The target was the bacterial toxin RNase RnlA/LsoA DBD domain-containing protein from Bacteria candidate phyla.

Target sequence: MELQKNADWYQYLDECQKELVVVSFSLLNKKEALADLKDYSFIVFSMAKAYEGFLKKVFFDLYLINKETYEGRRFRIGRALNPDIRDNQRDQDWLYDDVAHKFGKEIARQLWDTWLVCRNRVFHYFSDCTQFLSFDEAAERVKMMEEAMQLVTNQLKK

Starting antibody Fv, numbered sequentially along each chain: VH: EVQLQQSGAELVKPGASVKLSCKASGYDFDDYIMHWVKQRPGRGLEWIGRIYTRSSGAKYNEKFKSKATLTVDKPSSTAYMQLSSLTSEDSAVYYCARDGEPGFDDLAYWGQGTTLTVSS VL: QAVVTQESALTTSPGETVTLTCRSSTGAITKRNGVNWVQEKPDHLFTGLIGGTDIRAPGVPARFSGSLIGNKAALTITGAQTEDEAIYFCALRDGTPQVFGGGTKLTVL

Predicted complex (target, then binder):
């Protein structure tokens, strides 16, 4: 999988986020050197950090969160975008309805599913040992995050 | 076509609660955000909150978080705002306003306003 | 929290072009800020004019336009008419709340 540095989603990232993306793509280009490992979820890690930063940046640029929230340590993507959070927990930092109104329900669902699959579940331990990712599964997670970011940046250009 | 018909003027005692209504017509109620705005003479406009009519989720200005409760009744296409523990500071004209296009937080269509007077 | 600043009053004449501005204390206004403009006429008659910085609401006359000028949002009335005498508010989102400016009283003489 080749990194397209001229793509809108990549150009939108800040420099720290770009560096994180480059790490994951560099590892994807080393399939032979990384052969025979049980787990390749470490390839996803840097890209997932970039995806988190991307989402916060989008929310800040669209005034869905203010500067204090953007620069602070309390904002949680996993809470903010969760469409299944309990009604009594849908406070000022719950943004799923805001995102659905800005980008449509399909994009809002895709941003959440991407977070769940590529960030939340990748870093979780399962006692039945189902947490391992093959190299190709790790590549798929990186592609999912790339596709989600491209969809959002396409909407931002409108 | 798009119309927001608000309930009539209210005269209430301090400490009471009141529930203001905003009946929408001419569009698909579930597709748009409803906002509520307060106007007092010399104080300009204050945004109270918005409600996402499909989910019934509401967001509030922190100043009004313990004062106002926003709800909707989808079958009647009606938005409600309840104001509690009323004081003279709550005497104002209150508006409902709908966004213009889905996904924008603009205030394109306004109700006629409801005058609330809190007097002992 | 953002402070949104507008001119308190402007005077123009029929047929002239007038520009009202809106500034945010949090930084430069961009298209992503979604600035909206609202007109208040006598007896609390509110009408949305512009949303998404530059998108006219349905039925709003073409003489009204929204734009960005430098770090500010702008409402331009090209060929002002006497019925345009009103108070004009801008609003933008600062996280959760919409934040209104103080309003600009436009007089058309």
């Amino acid at each position: 999988m080749e990194l397209q540095k001229n793509a809108d989603w990549y150009q939108y990232l800040d420099e720290c986020q770009k560096e994180l993306v480059v790490v994951s793509f560099s590892l994807l280009n080393k399939k032979e050197a990384l052969a025979d490992l049980k787990d390749y979820s470490f390839i996803v890690f840097s890209m997932a950090k970039a995806y988190e930063g991307f989402l916060k940046k989008v929310f800040f640029d669209l005034y869905l969160i203010n500067k204090e929230t953007y620069e602070g340590r309390r904002f949680r993507i996993g809470r903010a975008l969760n469409p299944d959070i309990r009604d009594n927990q849908r406070d000022q930092d719950w943004l799923y309805d805001d995102v659905a109104h800005k980008f449509g329900k399909e994009i809002a669902r895709q941003l959440w599913d991407t977070w769940l699959v590529c960030r939340n579940r990748v870093f979780h331990y399962f006692s039945d040992c189902t947490q391992f990712l093959s190299f190709d599964e790790a590549a798929e997670r990186v592609k999912m995050m790339e596709e989600a970011m491209q969809l959002v940046t396409n909407q931002l250009k409108k | 076509e798009v119309q927001l018909q608000q309930s009539g003027a209210e005269l209430v005692k301090p400490g009471a609660s009141v529930k203001l209504s905003c009946k929408a017509s001419g569009y698909d109620f579930d597709d748009y955000i409803m906002h509520w705005v307060k106007q007092r003479p010399g104080r300009g406009l204050e945004w109270i909150g918005r409600i996402y009519t499909r989910s019934s989720g509401a967001k509030y200005n922190e100043k009004f978080k313990s004062k106002a409760t926003l709800t909707v009744d989808k079958p009647s296409s009606t938005a409600y705002m309840q104001l509690s523990s009323l004081t003279s500071e709550d005497s104002a004209v209150y508006y409902c306003a709908r966004d213009g296009e889905p996904g924008f937080d603009d205030l394109a269509y306004w109700g006629q306003g409801t005058t609330l007077t809190v007097s002992s | 929290q953002a402070v949104v600043t507008q001119e308190s009053a402007l005077t123009t004449s029929p047929g002239e072009t007038v520009t009202l501005t809106c500034r945010s204390s949090t930084g430069a206004i961009t298209k992503r800020n979604g600035v909206n403009w609202v007109q208040e006429k006598p007896d609390h008659l509110f009408t949305g004019l512009i949303g998404g910085t530059d998108i006219r609401a349905p039925g709003v006359p073409a003489r009204f336009s929204g734009s960005l000028i430098g770090n500010k949002a702008a409402l331009t009335i090209t060929g002002a008419q006497t019925e345009d005498e009103a108070i004009y508010f801008c609003a933008l989102r600062d996280g959760t709340p919409q934040v209104f400016g103080g309003g600009t009283k436009l007089t058309v003489l």

All structures and effects on binding were computed predictions, not measurements.

## Mutant 1

Four light-chain substitutions were combined: lysine 31 to threonine, arginine 32 to glycine, valine 35 to alanine and arginine 93 to lysine. Light Arg32 had rested against target Asp61 and Leu62, and light Arg93 against target Tyr63 and Leu64, with a salt bridge to Asp98. The other two had no stable contacts.

Computed binding went down, and the starting design remained the reference. The mutant could not be placed reliably, perhaps because both arginines were lost.

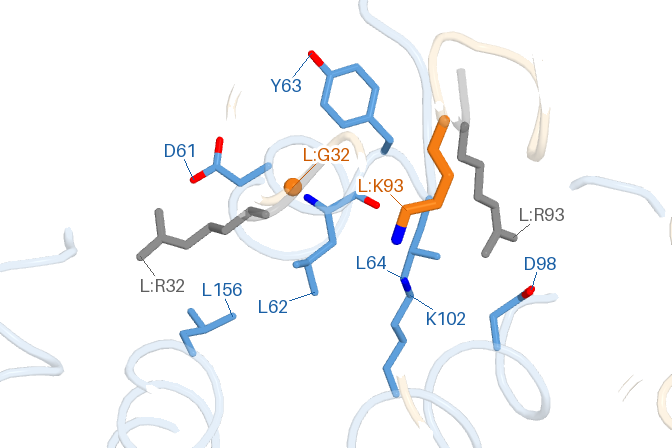
Light arginine 93 to lysine and arginine 32 to glycine near target Asp61, Leu62, Tyr63 and Asp98, with old side chains gray, new ones orange and target residues blue. Only one of the repeated predictions is pictured each time, with dashes for its possible hydrogen bonds; the text counts only contacts that most of the models share.

## Mutant 2

Heavy isoleucine 33 to phenylalanine accompanied light arginine 32 to leucine, asparagine 33 to glutamine and arginine 93 to leucine. Besides the arginine contacts above, heavy Ile33 had touched target His101, and light Asn33 had hydrogen-bonded to target Tyr63.

Computed binding probably went down, so the reference stood. The binding position was again uncertain, leaving the cause unresolved.

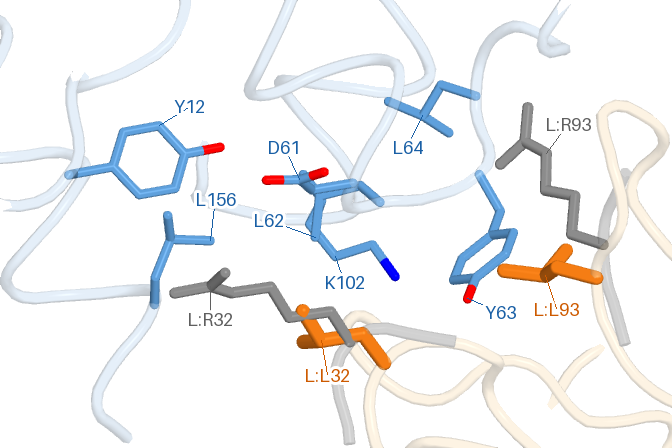
Light arginines 32 and 93 to leucine near target Leu62, Tyr63 and Leu64.

## Mutant 3

The substitutions were heavy isoleucine 33 to phenylalanine, heavy arginine 54 to glutamate and light threonine 96 to alanine. Heavy Ile33 had contacted target His101, heavy Arg54 had no consistent partner, and light Thr96 had grazed target Leu64 and Gln92.

Computed binding went up, making this the reference. The binder shifted: heavy Phe33 covered target Asp97, Asp98 and His101, heavy Glu54 met target Lys105, and light Arg32 reached target Phe60. The broader ring may have helped, as may removing a positive charge near the lysine.

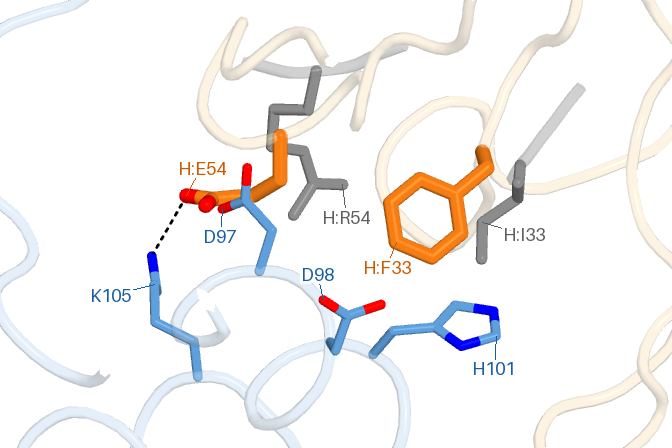
Heavy isoleucine 33 to phenylalanine and arginine 54 to glutamate with target Asp97, Asp98, His101 and Lys105.

## Mutant 4

Heavy serine 55 to threonine and aspartate 105 to tyrosine were joined by light glycine 95 to alanine and proline 97 to leucine. Heavy Ser55 had hydrogen-bonded to target Asp97, light Gly95 had brushed target Gln92, and the others lacked steady partners.

All four were carried forward, as computed binding went up. Heavy Thr55 kept the hydrogen bond and added packing on target Tyr96 and Asp97, plausibly through its extra methyl group. The other three made only faint contacts, and no substitution could be credited alone.

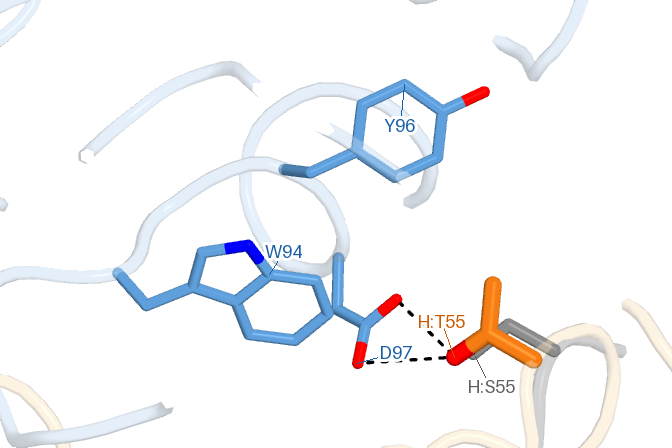
Heavy serine 55 to threonine beside target Trp94, Tyr96 and Asp97.

## Mutant 5

This mutant carried heavy tyrosine 105 to asparagine, light arginine 32 to asparagine and light alanine 96 to glycine. Light Arg32 had packed on target Phe60 and Tyr63 and hydrogen-bonded to the Phe60 and Ile65 backbone. Heavy Tyr105 had skimmed target Leu64, Asp98 and His101, and light Ala96 target Gln92.

The reference was kept because computed binding went down. The binder moved, heavy Asn105 held no contact, and light Asn32 only grazed target Tyr63, probably being too short to replace arginine.

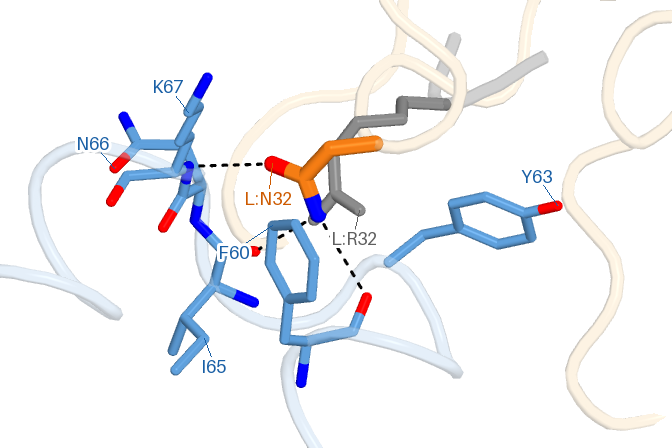
Light arginine 32 to asparagine near target Phe60, Tyr63 and Ile65.

## Mutant 6

Heavy tyrosine 32 to phenylalanine was combined with light arginine 32 to threonine and alanine 96 to leucine. Light Arg32 had held the target's Phe60–Ile65 stretch, while heavy Tyr32 and light Ala96 had brushed target His101 and Gln92, respectively.

Computed binding went down sharply, and the mutant was discarded. Heavy Phe32 packed on target His101, and light Leu96 on target Leu64 and Asp98, but light Thr32 retained only target Phe60. Lost hydrogen bonds and a nonpolar leucine against an aspartate may both have been costly.

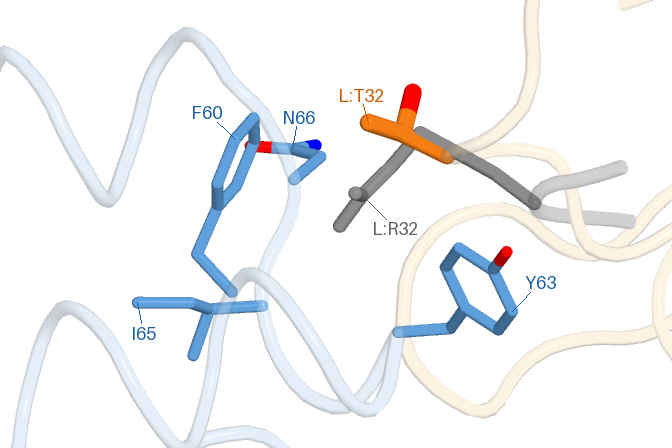
Light arginine 32 to threonine near target Phe60, Tyr63 and Ile65.

## Mutant 7

Light lysine 31 to threonine was paired with light arginine 32 to phenylalanine. The lysine had grazed target Tyr63, next to the arginine's contacts with target Phe60, Tyr63 and Ile65.

Computed binding went down, leaving the reference in place. Light Thr31 still grazed target Tyr63, and light Phe32 packed on that residue alone. Nothing replaced the arginine's hydrogen bonds, a likely cost.

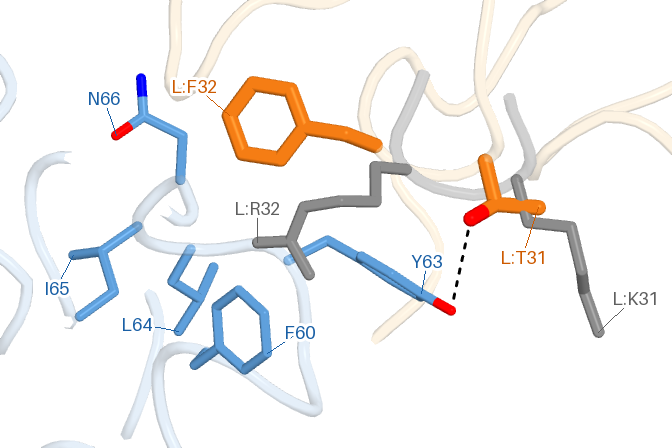
Light arginine 32 to phenylalanine and lysine 31 to threonine near target Phe60, Tyr63 and Ile65.

## Mutant 8

The only substitution was heavy glutamate 54 to leucine, in CDR-H2, where the glutamate had lain against target Lys105.

With leucine, computed binding went up, giving a new reference. The contact persisted, suggesting that this position benefited more from nonpolar packing along the lysine's hydrocarbon stem than from an opposite charge.

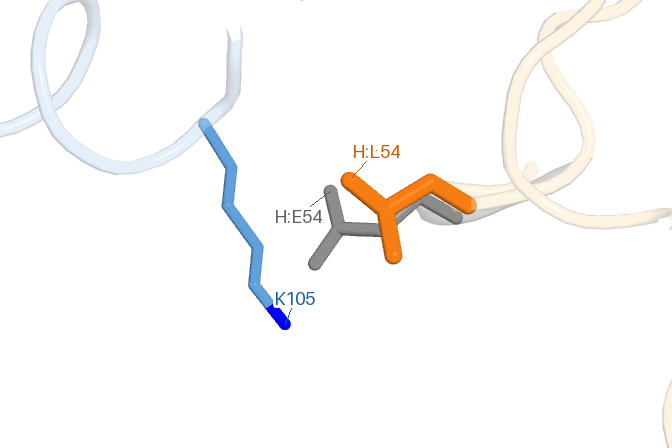
Heavy glutamate 54 to leucine against target Lys105.

## Mutant 9

Heavy tyrosine 52 to phenylalanine, proline 102 to arginine and glycine 103 to lysine accompanied light alanine 96 to glycine. Heavy Tyr52 had packed on target Asp97, Ala100 and His101. All three heavy residues had engaged that histidine, Tyr52 and Gly103 through hydrogen bonds. Light Ala96 had brushed target Gln92.

Computed binding went far down, and the reference stayed. Heavy Phe52 kept the packing without the hydrogen bond, while heavy Arg102 and Lys103 left target His101. Two new positive charges near target Lys102 may have added to the loss.

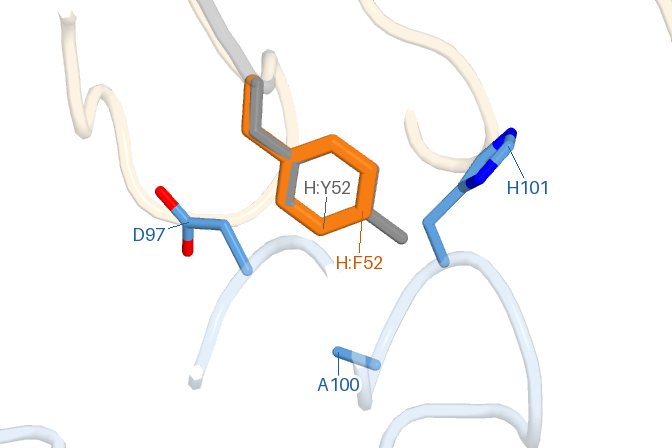
Heavy tyrosine 52 to phenylalanine with target Asp97, Ala100 and His101.

## Mutant 10

The heavy chain received aspartate 31 to glutamate, phenylalanine 33 to proline, tyrosine 52 to valine and tyrosine 105 to glutamate. Heavy Phe33 and Tyr52 had covered the target's Asp97–His101 surface, which heavy Asp31 only grazed. Heavy Tyr105 had packed on target Leu64 and hydrogen-bonded to Asp98.

Computed binding went down, so none was retained. Heavy Pro33 kept only target His101, and heavy Val52 only target Asp97. A new salt bridge from heavy Glu105 to target Lys102 apparently could not offset the loss of three aromatic rings.

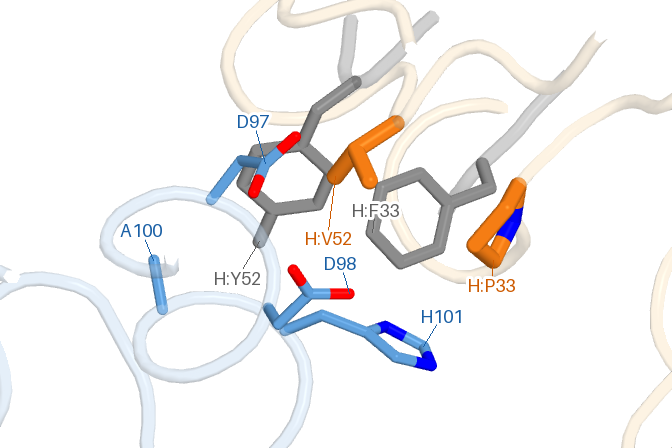
Heavy tyrosine 52 to valine and phenylalanine 33 to proline near target Asp97, Asp98 and His101.

## Mutant 11

The substitutions, all heavy, were threonine 55 to lysine, lysine 59 to arginine, proline 102 to arginine and tyrosine 105 to threonine. Heavy Lys59 had formed a salt bridge with target Asp98 and hydrogen bonds with the Gln92 and Trp94 backbone. Heavy Thr55 had engaged target Asp97, heavy Pro102 target His101, and heavy Tyr105 target Leu64 and Asp98.

Computed binding went down steeply, and the mutant was dropped. No dependable arrangement emerged, possibly because four contact points were disturbed together.

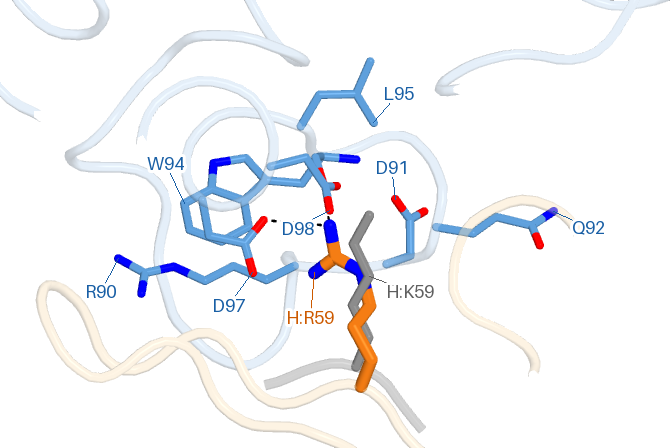
Heavy lysine 59 to arginine near target Gln92, Trp94 and Asp98.

## Mutant 12

Heavy glycine 57 to glutamate was tested alone. This CDR-H2 glycine had sat in faint contact with target Arg90, Trp94 and Asp97.

That one change sent computed binding far down, and the reference held. The mutant could not be positioned with confidence. Glutamate may have crowded the site, repelled target Asp97 or strained a loop that needed glycine's flexibility.

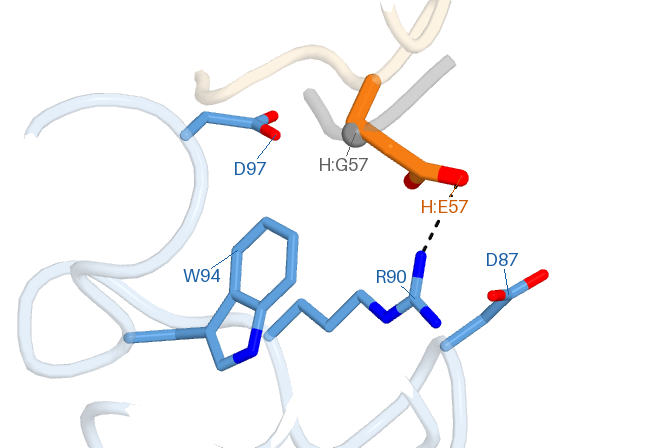
Heavy glycine 57 to glutamate near target Arg90, Trp94 and Asp97.

## Mutant 13

Light arginine 32 to phenylalanine was paired with light arginine 93 to leucine. These arginines had hydrogen-bonded to the target backbone, the first at Phe60 and Ile65 and the second at Tyr63.

Computed binding went up, and the mutant became the reference. Light Phe32 packed on target Leu62 and Leu156, light Leu93 on target Tyr63, and the light Ala28 and Thr30 backbone hydrogen-bonded to that tyrosine. Heavy Arg50 gained a salt bridge to target Asp97. Each substitution had appeared in a rejected mutant, so any benefit seemed to depend on context, perhaps on both nonpolar residues settling onto this patch together.

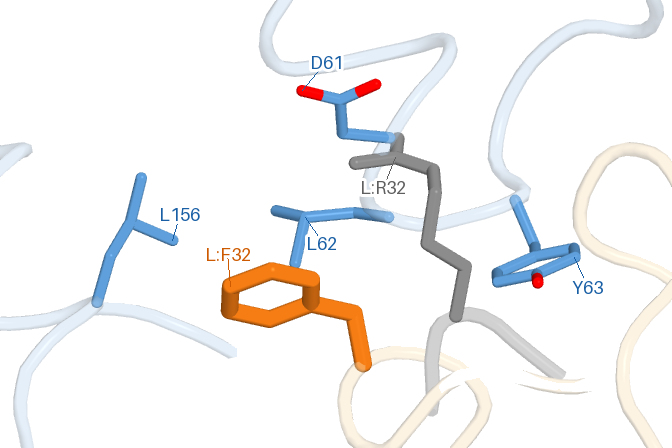
Light arginine 32 to phenylalanine with target Leu62, Tyr63 and Leu156.

## Mutant 14

Heavy arginine 50 to glycine was combined with heavy glycine 103 to serine. The arginine had formed salt bridges with target Asp97 and Asp98, and the glycine backbone a hydrogen bond with target Lys102.

Computed binding went down markedly, and neither was kept. Heavy Ser103 hydrogen-bonded to the backbone of target His101 and Lys102, but heavy Gly50 held nothing, and heavy Tyr52 lost target Ala100 and His101. The missing salt bridges were the likelier cause.

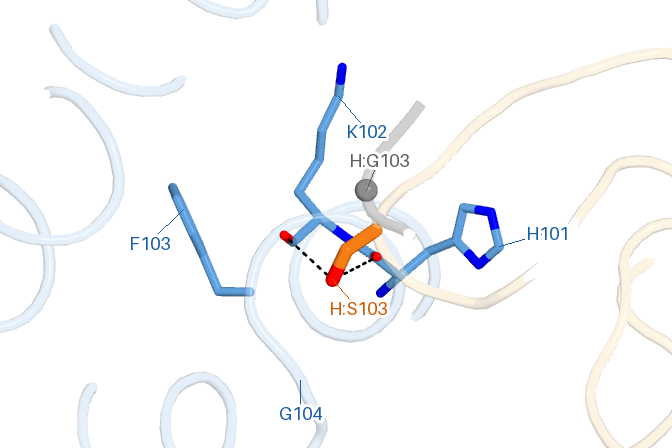
Heavy glycine 103 to serine beside target His101 and Lys102.

## Final design

Mutant 13 was the best overall, with computed binding far above the start and a confidently predicted interface.

Final sequence: VH: EVQLQQSGAELVKPGASVKLSCKASGYDFDDYFMHWVKQRPGRGLEWIGRIYTLTSGAKYNEKFKSKATLTVDKPSSTAYMQLSSLTSEDSAVYYCARDGEPGFYDLAYWGQGTTLTVSS VL: QAVVTQESALTTSPGETVTLTCRSSTGAITKFNGVNWVQEKPDHLFTGLIGGTDIRAPGVPARFSGSLIGNKAALTITGAQTEDEAIYFCALLDAALQVFGGGTKLTVL

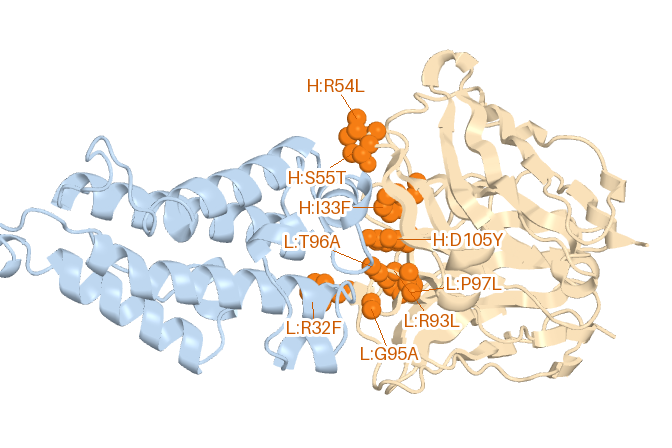
The final complex, with the target pale blue, the binder pale orange and side chains differing from the start as orange spheres.

The predictions favored positive charges at heavy 50 and 59 against the target's acidic Asp97–Asp98 pair, supported by hydrogen bonds from heavy Thr55 and Tyr105. They also favored aromatic rings at heavy 33 and 52 over target His101, and leucine at heavy 54 against target Lys105. On the light chain, nonpolar Phe32 and Leu93 together suited target Leu62, Tyr63 and Leu156, while Ala95 and Ala96 made backbone hydrogen bonds to target Tyr63.

The clearest substitution to avoid was heavy glycine 57 to glutamate. Predicted binding also fell in combinations that removed heavy Arg50, replaced heavy Tyr52 or Tyr105, put positive charges at heavy 102 or 103, or placed a small residue at light 32.